Substitutions in a nanobody against a DUF5348 domain-containing protein

The target is a DUF5348 domain-containing protein from Paenibacillaceae; the sequence shown may be one domain of it.

Target sequence: MKSPKTTKATFILKYDNGIDRWGYPLDNEDWSKDYFHCGDVFLLKIGEQMLKCHIEMDNDWYIISGNQRFRLHPREHYEIIIL

Starting nanobody, numbered straight along the chain: QVQLQESGGGLVQAGGSLRLSCAASGSTSSILIMGWYRQAPGKEREFVAGINIYGNTSYADSVKGRFTISRDNDTVYLQMNSLKPEDTAVYYCAAYAESEVRKSIVKLYWGQGTQVTVSS

Computed backbone of the complex, before any changes:
């Protein structure tokens, strides 16, 4: 009926304004988080596709995939897969 | 294209062990992550374990300490110990692999599944 849904294979990428970094909880524990550094690679889930990208900072936080650059919006949450 | 073939499922008593295998073929150099999902009747498919190309592993909370994922080249294994009736499900191998057309696009490939039944 509905498509199989992946769980725990994906994480929610969020902006942490207090330290000016993007990160994600490692599990359901509020105290366990991991944060990205420039050059870190992950998969961004967009609908049924996943985009291999890396994160960078140049005045704003961006992801780069191939030759395209996309600004990360601080109030948005993104579904990602950790490499 | 990536093809995945699972094996090693079967019937086992509670407390027992099974070892699942998943052999990948095709464009295996494009694989970034391999892993296992499971689906019990009437439930959604859920993540069990994954291993990336660097050897880093991840596990669902329900299987931590009991299941171990490992990799040898293009084959991944799931060692399942201390099995419980609630582990009964079809186990699917999965691979995240770069598209041959555009490497920035990653696709998810599935095997056909192998049944694991844990009797009490």
């Amino acid at each position: 009926m509905k498509s199989p849904k992946t769980t725990k294979a994906t994480f929610i990428l969020k902006y942490d304004n207090g330290i000016d970094r993007w990160g994600y909880p490692l599990d359901n524990e509020d105290w366990s988080k991991d944060y990205f550094h420039c050059g870190d690679v992950f998969l961004l889930k967009i609908g049924e596709q996943m985009l291999k990208c890396h994160i960078e900072m140049d005045n704003d936080w961006y992801i780069i995939s191939g030759n395209q650059r996309f600004r990360l919006h601080p109030r948005e949450h993104y579904e990602i897969i950790i490499l | 294209q990536v093809q995945l073939q699972e094996s090693g499922g079967g019937l086992v008593q509670a407390g027992g062990s099974l070892r699942l295998s998943c052999a990948a073929s095709g464009s295996t150099s494009s694989i970034l992550i391999m892993g296992w999902y499971r689906q019990a009747p009437g439930k959604e498919r859920e993540f069990v374990a994954g291993i990336n190309i660097y050897g880093n592993t991840s596990y669902a909370d329900s299987v931590k300490g009991r299941f171990t994922i490992s990799r040898d080249n293009d084959t991944v294994y799931l060692q399942m110990n201390s099995l419980k009736p609630e582990d009964t499900a079809v186990y699917y191998c999965a691979a995240y692999a770069e598209s041959e057309v555009r490497k920035s696009i990653v696709k998810l490939y599935w095997g056909q599944g192998t049944q694991v039944t844990v009797s009490s």

Structures and binding outcomes alike are computed here; nothing was measured in a laboratory.

Trial 1. With respect to the target, is the L32->K variant predicted to be an improvement on the running best, which at this point is the starting design?

Result: No, a step backward is predicted, and L32 stays. Residue 32 sits in CDR1 of the binder, where the leucine rests against the target's L83, one greasy side chain on another. With lysine there, the model no longer settles on a binding pose it can trust, so no new contact can be read. A likely reason is charge: lysine brings a positive charge to a spot where an oily side chain was meeting an oily partner.

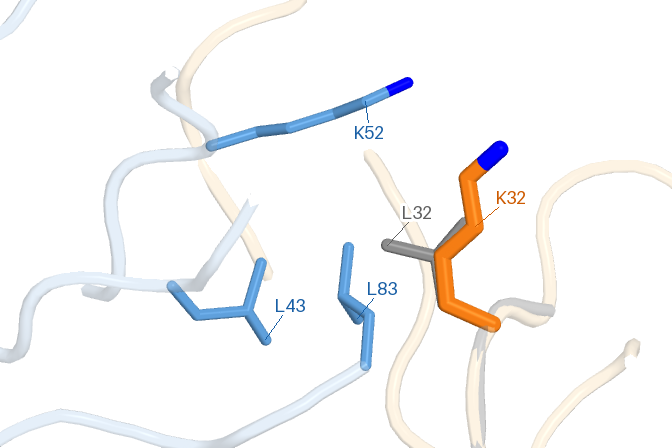
L32->K laid onto the earlier design's pose, with the old side chain gray, the new one orange, and the target's L43, K52 and L83 blue. Each close-up shows one of several predicted models, with close polar atoms joined by dashes; the discussion ignores those that don't recur across predictions.

Trial 2. Does the pair E98->M and I105->H, both in CDR3, weaken binding?

Result: Yes, the prediction is that it does, and neither substitution is kept. In the running best, the binder's E98 forms a salt bridge with the target's K52, while I105 only grazes Q49 and M50. With both changes made, the computed pose is no longer reliable. Methionine is uncharged and cannot pair with K52, which probably matters, but the two substitutions came together and this trial cannot divide the blame.

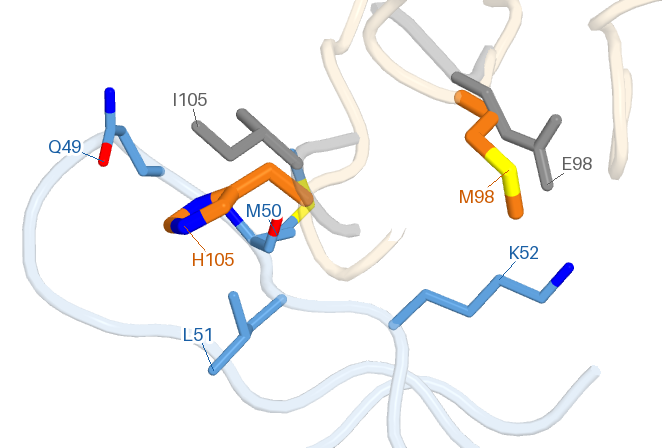
E98->M and I105->H laid onto the earlier design's pose, with the target's Q49, M50, L51 and K52.

Trial 3. Could V106->L, in CDR3, give the binder a tighter hold on the target?

Result: No, a looser hold is predicted, and V106 remains. This valine lies against the target's L43 and M50, and its backbone also hydrogen-bonds with the backbone of M50. Leucine is just as greasy, yet the model loses confidence in how the variant sits. Since the oily character is unchanged, the extra bulk of leucine is the likelier problem, though the contacts alone do not prove it.

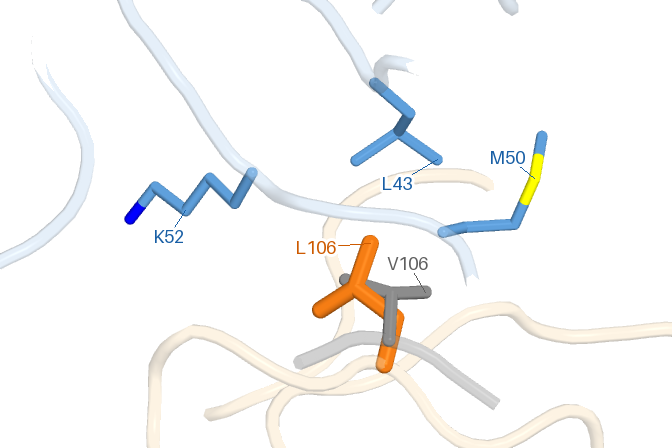
V106->L, with the target's L43, M50 and K52.

Trial 4. Evaluate N52->Q (CDR2) with Y96->T and I105->F (both CDR3): better binder, worse binder, or equivalent?

Result: Worse binder, according to the prediction, so all three are dropped. Before the change, the side chain of N52 hydrogen-bonds to the backbone of the target's L83 and also touches that residue. Y96 covers M50 and I81, and I105 makes only slight contact with Q49 and M50. Afterward no trustworthy pose emerges. Y96->T swaps a large aromatic side chain for a small one, which may well cost contact with M50 and I81, but nothing here isolates it from the other two.

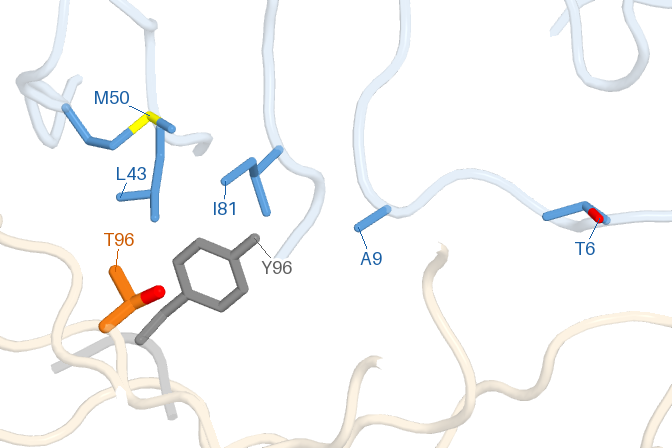
Y96->T, with the target's T6, A9, L43, M50 and I81.

Trial 5. Does the variant with N52->S and N56->V in CDR2 and K103->P in CDR3 retain less affinity for the target than the running best?

Result: No, it is predicted to hold far more, and it becomes the running best with all three substitutions carried forward. S52 still touches the target's L83 but gives up the side-chain hydrogen bond that N52 made to that residue's backbone. N56 had no steady contact; V56 now rests on L83. K103 had merely brushed K52, and P103 has no lasting contact. The whole pose also shifts: I33 reaches I81, Y54 reaches L83 and V106 reaches K52. Greasy valine plausibly suits L83 better than polar asparagine did, but the three changes arrived together and none can be given the credit alone.

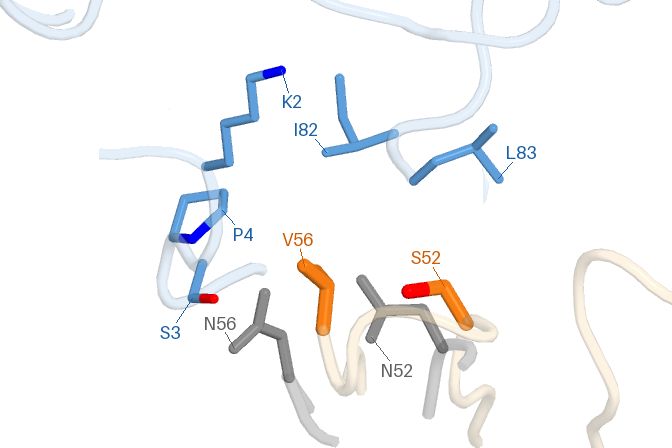
N52->S and N56->V, with the target's K2, S3, P4, I82 and L83.

Trial 6. Is the S104->I variant, changed in CDR3, predicted to be an improvement on the running best?

Result: No, a step backward is predicted, and S104 stays for now. The serine touches the target's S65, and its backbone hydrogen-bonds with the backbone of K52. Isoleucine keeps that backbone bond but loses the touch on S65. Elsewhere, the binder's D61 comes close to the target's D27, and two negative charges do not welcome each other. Isoleucine is much larger than serine, so the position may have little room for a bulky side chain.

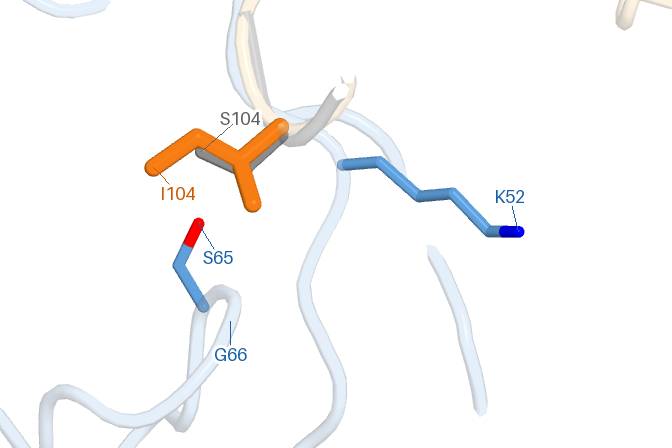
S104->I, with the target's K52, S65 and G66.

Trial 7. Does I53->V, in CDR2, weaken binding?

Result: No, predicted binding looks about the same, and the substitution is not carried forward. I53 has no steady contact with the target, and neither does V53. The change is also mild, one greasy side chain for a slightly smaller one, so a flat result is what the contacts would suggest.

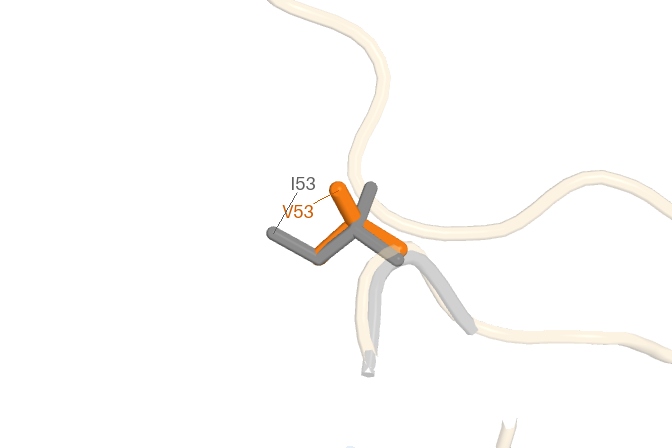
I53->V, with no target residue close enough to be drawn.

Trial 8. Could I33->L in CDR1, with Y54->F and V56->Y in CDR2, give the binder a tighter hold on the target?

Result: No, the predicted hold stays about the same, and the running best is left as it was. I33 touches the target's I81 and L83; L33 keeps only L83. Position 54 lies on L83 as tyrosine or as phenylalanine, and position 56 does so as valine or as tyrosine. All three replacements can still offer an oily or aromatic surface to L83, which may be why so little changes overall.

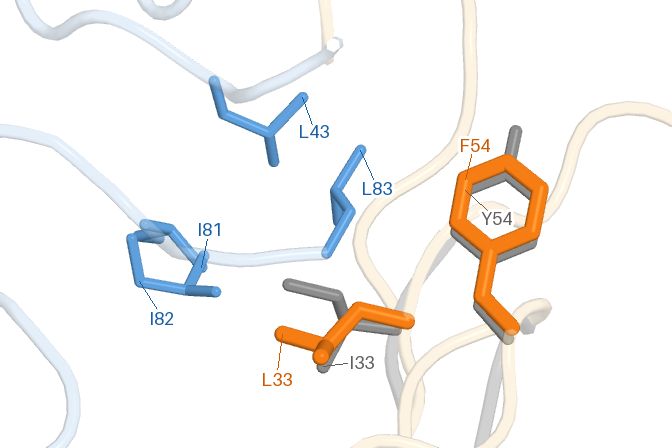
I33->L and Y54->F, with the target's L43, I81, I82 and L83.

Trial 9. Evaluate Y54->L with V56->Y, both in CDR2: better binder, worse binder, or equivalent?

Result: Worse binder, by prediction, and neither is kept. The contacts do not show why: L54 still lies on the target's L83, and Y56 touches L83 and gains I82. One clue comes from trial 8, where V56->Y was part of a set that ranked level while position 54 stayed aromatic. Losing the aromatic ring at 54 is therefore the likelier fault, although I33 also differed between the two trials.

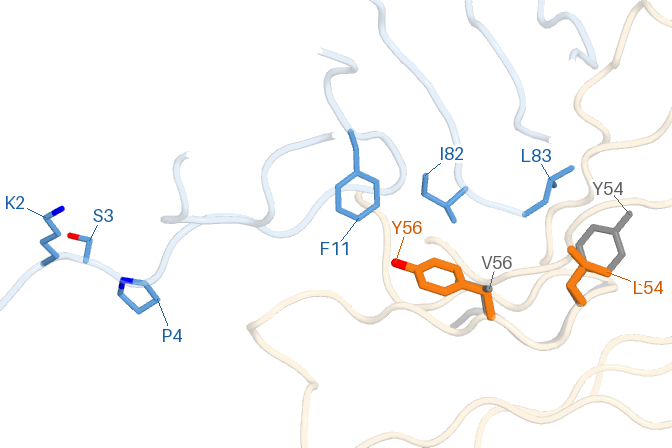
Y54->L and V56->Y, with the target's K2, S3, P4, F11, I82 and L83.

Trial 10. Does the variant with E98->W and I105->Q, both in CDR3, retain less affinity for the target than the running best?

Result: Yes, it is predicted to retain far less, and both are dropped. E98 lies along the target's K52 and forms a salt bridge with it; I105 has faint contact with Q49, M50 and L51. With tryptophan and glutamine in their places, the model finds no dependable pose. Tryptophan is large but uncharged, so the charge pairing with K52 is no longer possible. That is a probable cause, with the share due to I105->Q unknown.

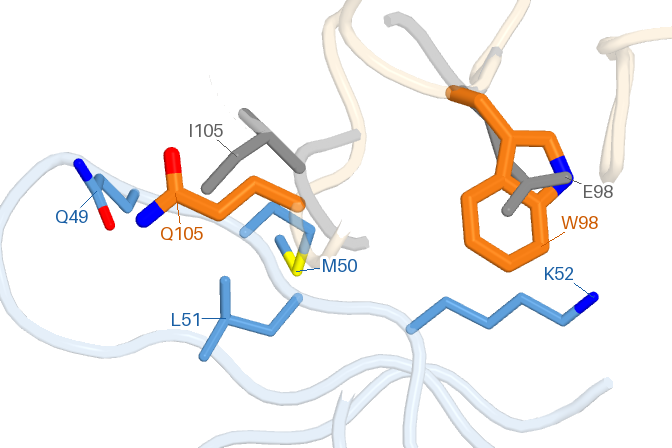
E98->W and I105->Q laid onto the earlier design's pose, with the target's Q49, M50, L51 and K52.

Trial 11. Is the Y59->S variant, changed in CDR2, predicted to be an improvement on the running best?

Result: No, the two are predicted to be roughly equal, and Y59 is retained. The tyrosine makes only light contact with the target's T7 and K8, and the serine keeps a trace of it, at K8. The binder's D61 also ends up near the target's D27, a pairing of like charges, without a visible penalty in the ranking. A side chain that contributed little was probably little missed.

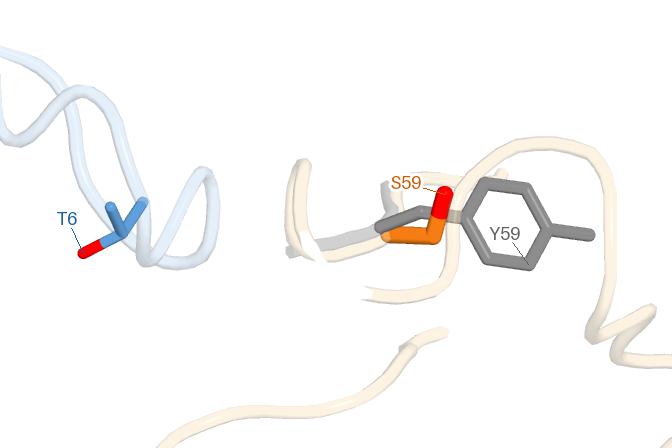
Y59->S, with the target's T6.

Trial 12. Does the trio Y96->F, E98->V and I105->D, all in CDR3, weaken binding?

Result: Yes, and by a large margin in the prediction; none is carried forward. Y96 had covered the target's L43 and I81, E98 had held K52 through a salt bridge, and I105 had lightly met Q49, M50 and L51. The variant yields no pose worth trusting. Valine at 98 removes the negative charge facing K52, and the new aspartate at 105 evidently does not make up for it. Which of the three does most harm remains open.

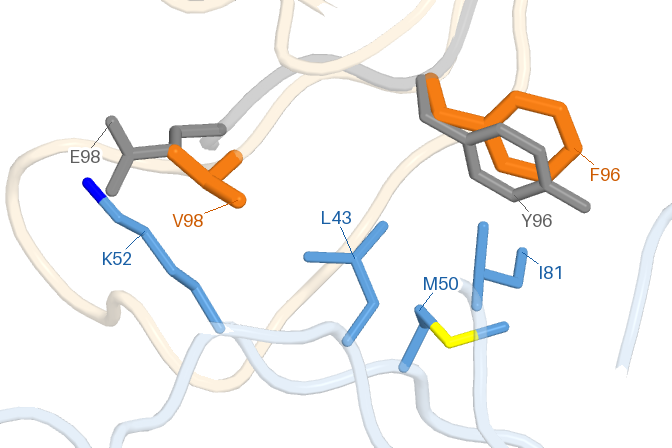
Y96->F and E98->V laid onto the earlier design's pose, with the target's L43, M50, K52 and I81.

Trial 13. Could L32->G in CDR1 with S104->R in CDR3 give the binder a tighter hold on the target?

Result: No, a far looser hold is predicted, and both are discarded. In the shifted pose of the running best, L32 lies on the target's K52, while S104 touches S65 and bonds backbone to backbone with K52. After the change, the placement can no longer be trusted. Arginine is both large and positively charged, an awkward neighbor for K52, but glycine at 32 also strips away a side chain that was making contact, so the cause is shared or uncertain.

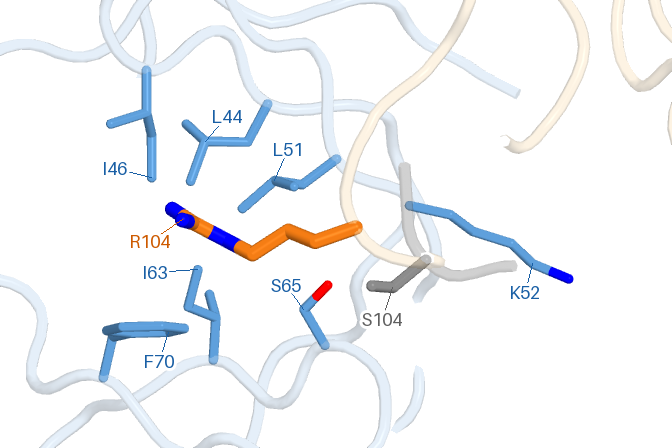
S104->R laid onto the earlier design's pose, with the target's L44, I46, L51, K52, I63, S65 and F70.

Trial 14. Evaluate S104->G, in CDR3: better binder, worse binder, or equivalent?

Result: Better binder, by prediction, and G104 joins the running best. Glycine gives up the serine's touch on the target's S65 but keeps the backbone hydrogen bond with K52. Other binder residues gain: K64 now meets T7, and V106 reaches L51. Together with the poorer ranking of isoleucine here, this suggests that a minimal side chain suits the position, and that the contact with S65 was not essential.

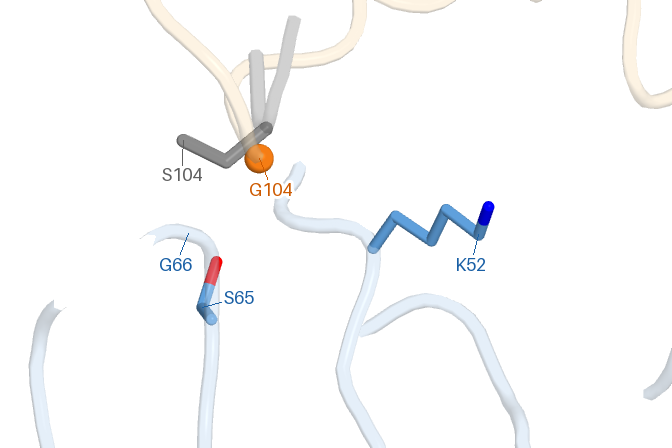
S104->G, with the target's K52, S65 and G66.

Trial 15. Does the variant with Y96->F and I105->K, both in CDR3, retain less affinity for the target than the running best?

Result: Yes, far less is predicted, and both are rejected. Y96 touches the target's L43, M50 and I81; F96 keeps the last two but loses L43. I105 grazes Q49, M50 and L51, and K105 still grazes M50 and L51. These are small differences for so large a drop, so the contacts explain it only in part. A charged lysine beside the greasy M50 and L51 may be a poor match, but the two changes are not separated.

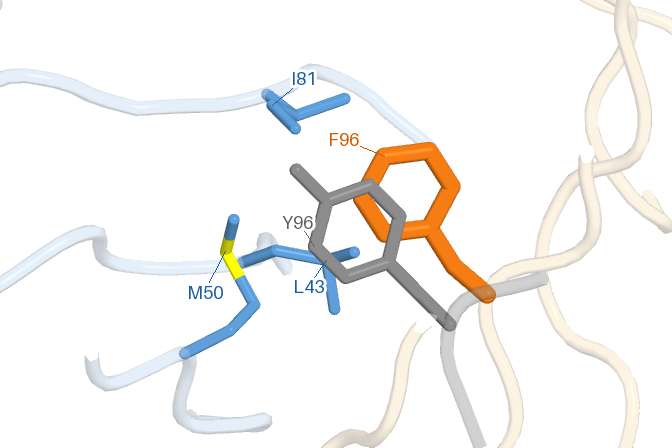
Y96->F, with the target's L43, M50 and I81.

Trial 16. Is the variant with I33->Y in CDR1 and S58->T in CDR2 predicted to be an improvement on the running best?

Result: Yes, an improvement is predicted, and both substitutions are carried forward. Y33 keeps the target's I81 and L83 but lets go of L43. Position 58 moves its contact from T6, as serine, to F11, as threonine. There are losses too: Y59 no longer shares a backbone hydrogen bond with T6, and K64 leaves T7. Tyrosine's large aromatic ring may cover I81 and L83 more fully than isoleucine did, but the pair was tested only together.

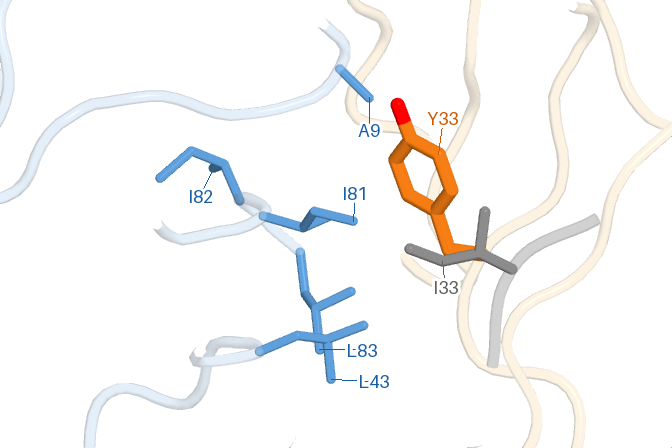
I33->Y, with the target's A9, L43, I81, I82 and L83.

The overall best is the trial 16 design, predicted to bind far better than the start. It carries I33->Y, N52->S, N56->V, S58->T, K103->P and S104->G.

Final sequence: QVQLQESGGGLVQAGGSLRLSCAASGSTSSILYMGWYRQAPGKEREFVAGISIYGVTTYADSVKGRFTISRDNDTVYLQMNSLKPEDTAVYYCAAYAESEVRPGIVKLYWGQGTQVTVSS

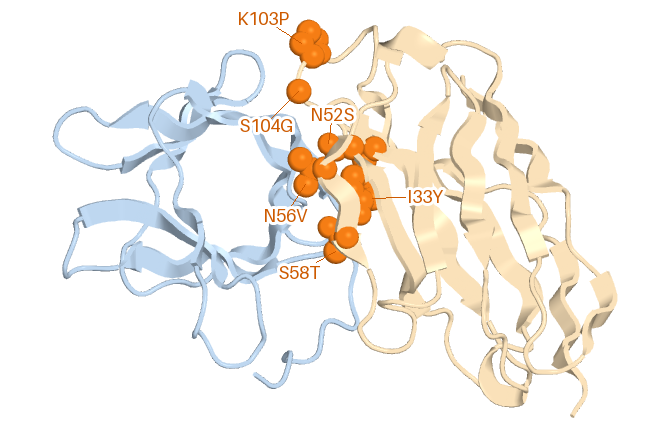
The whole final complex, with the target pale blue, the binder pale orange, and the side chains that differ from the start shown as orange spheres.

What does this target want from a binder? The predictions favor an oily and aromatic patch from CDR1 and CDR2 over the target's L83 and I81. In the final design Y33, S52, Y54 and V56 all touch L83, and Y33 also touches I81. Position 54 seems to want an aromatic ring, since phenylalanine appeared in a set that ranked level and leucine in a pair that ranked worse. Position 56 accepts valine and perhaps tyrosine. At 52, serine serves within a winning set, so the asparagine's hydrogen bond appears dispensable. Nearby, T58 meets F11, and D61 hydrogen-bonds to the backbone of T6.

In CDR3, the predictions favor a negative charge at 98 to pair with K52: methionine, tryptophan and valine each appeared in losing sets, though never alone. They favor tyrosine at 96 over L43, M50 and I81, and a greasy isoleucine at 105, with the same caution about combined changes. Valine at 106 is better supported, because leucine was tried there by itself and ranked worse. Position 104 favors glycine, whose backbone still bonds with K52; bulk there is best avoided. At 32, leucine is worth keeping, and lysine is worth avoiding. Positions 53 and 59 appear tolerant, so changes there promise little.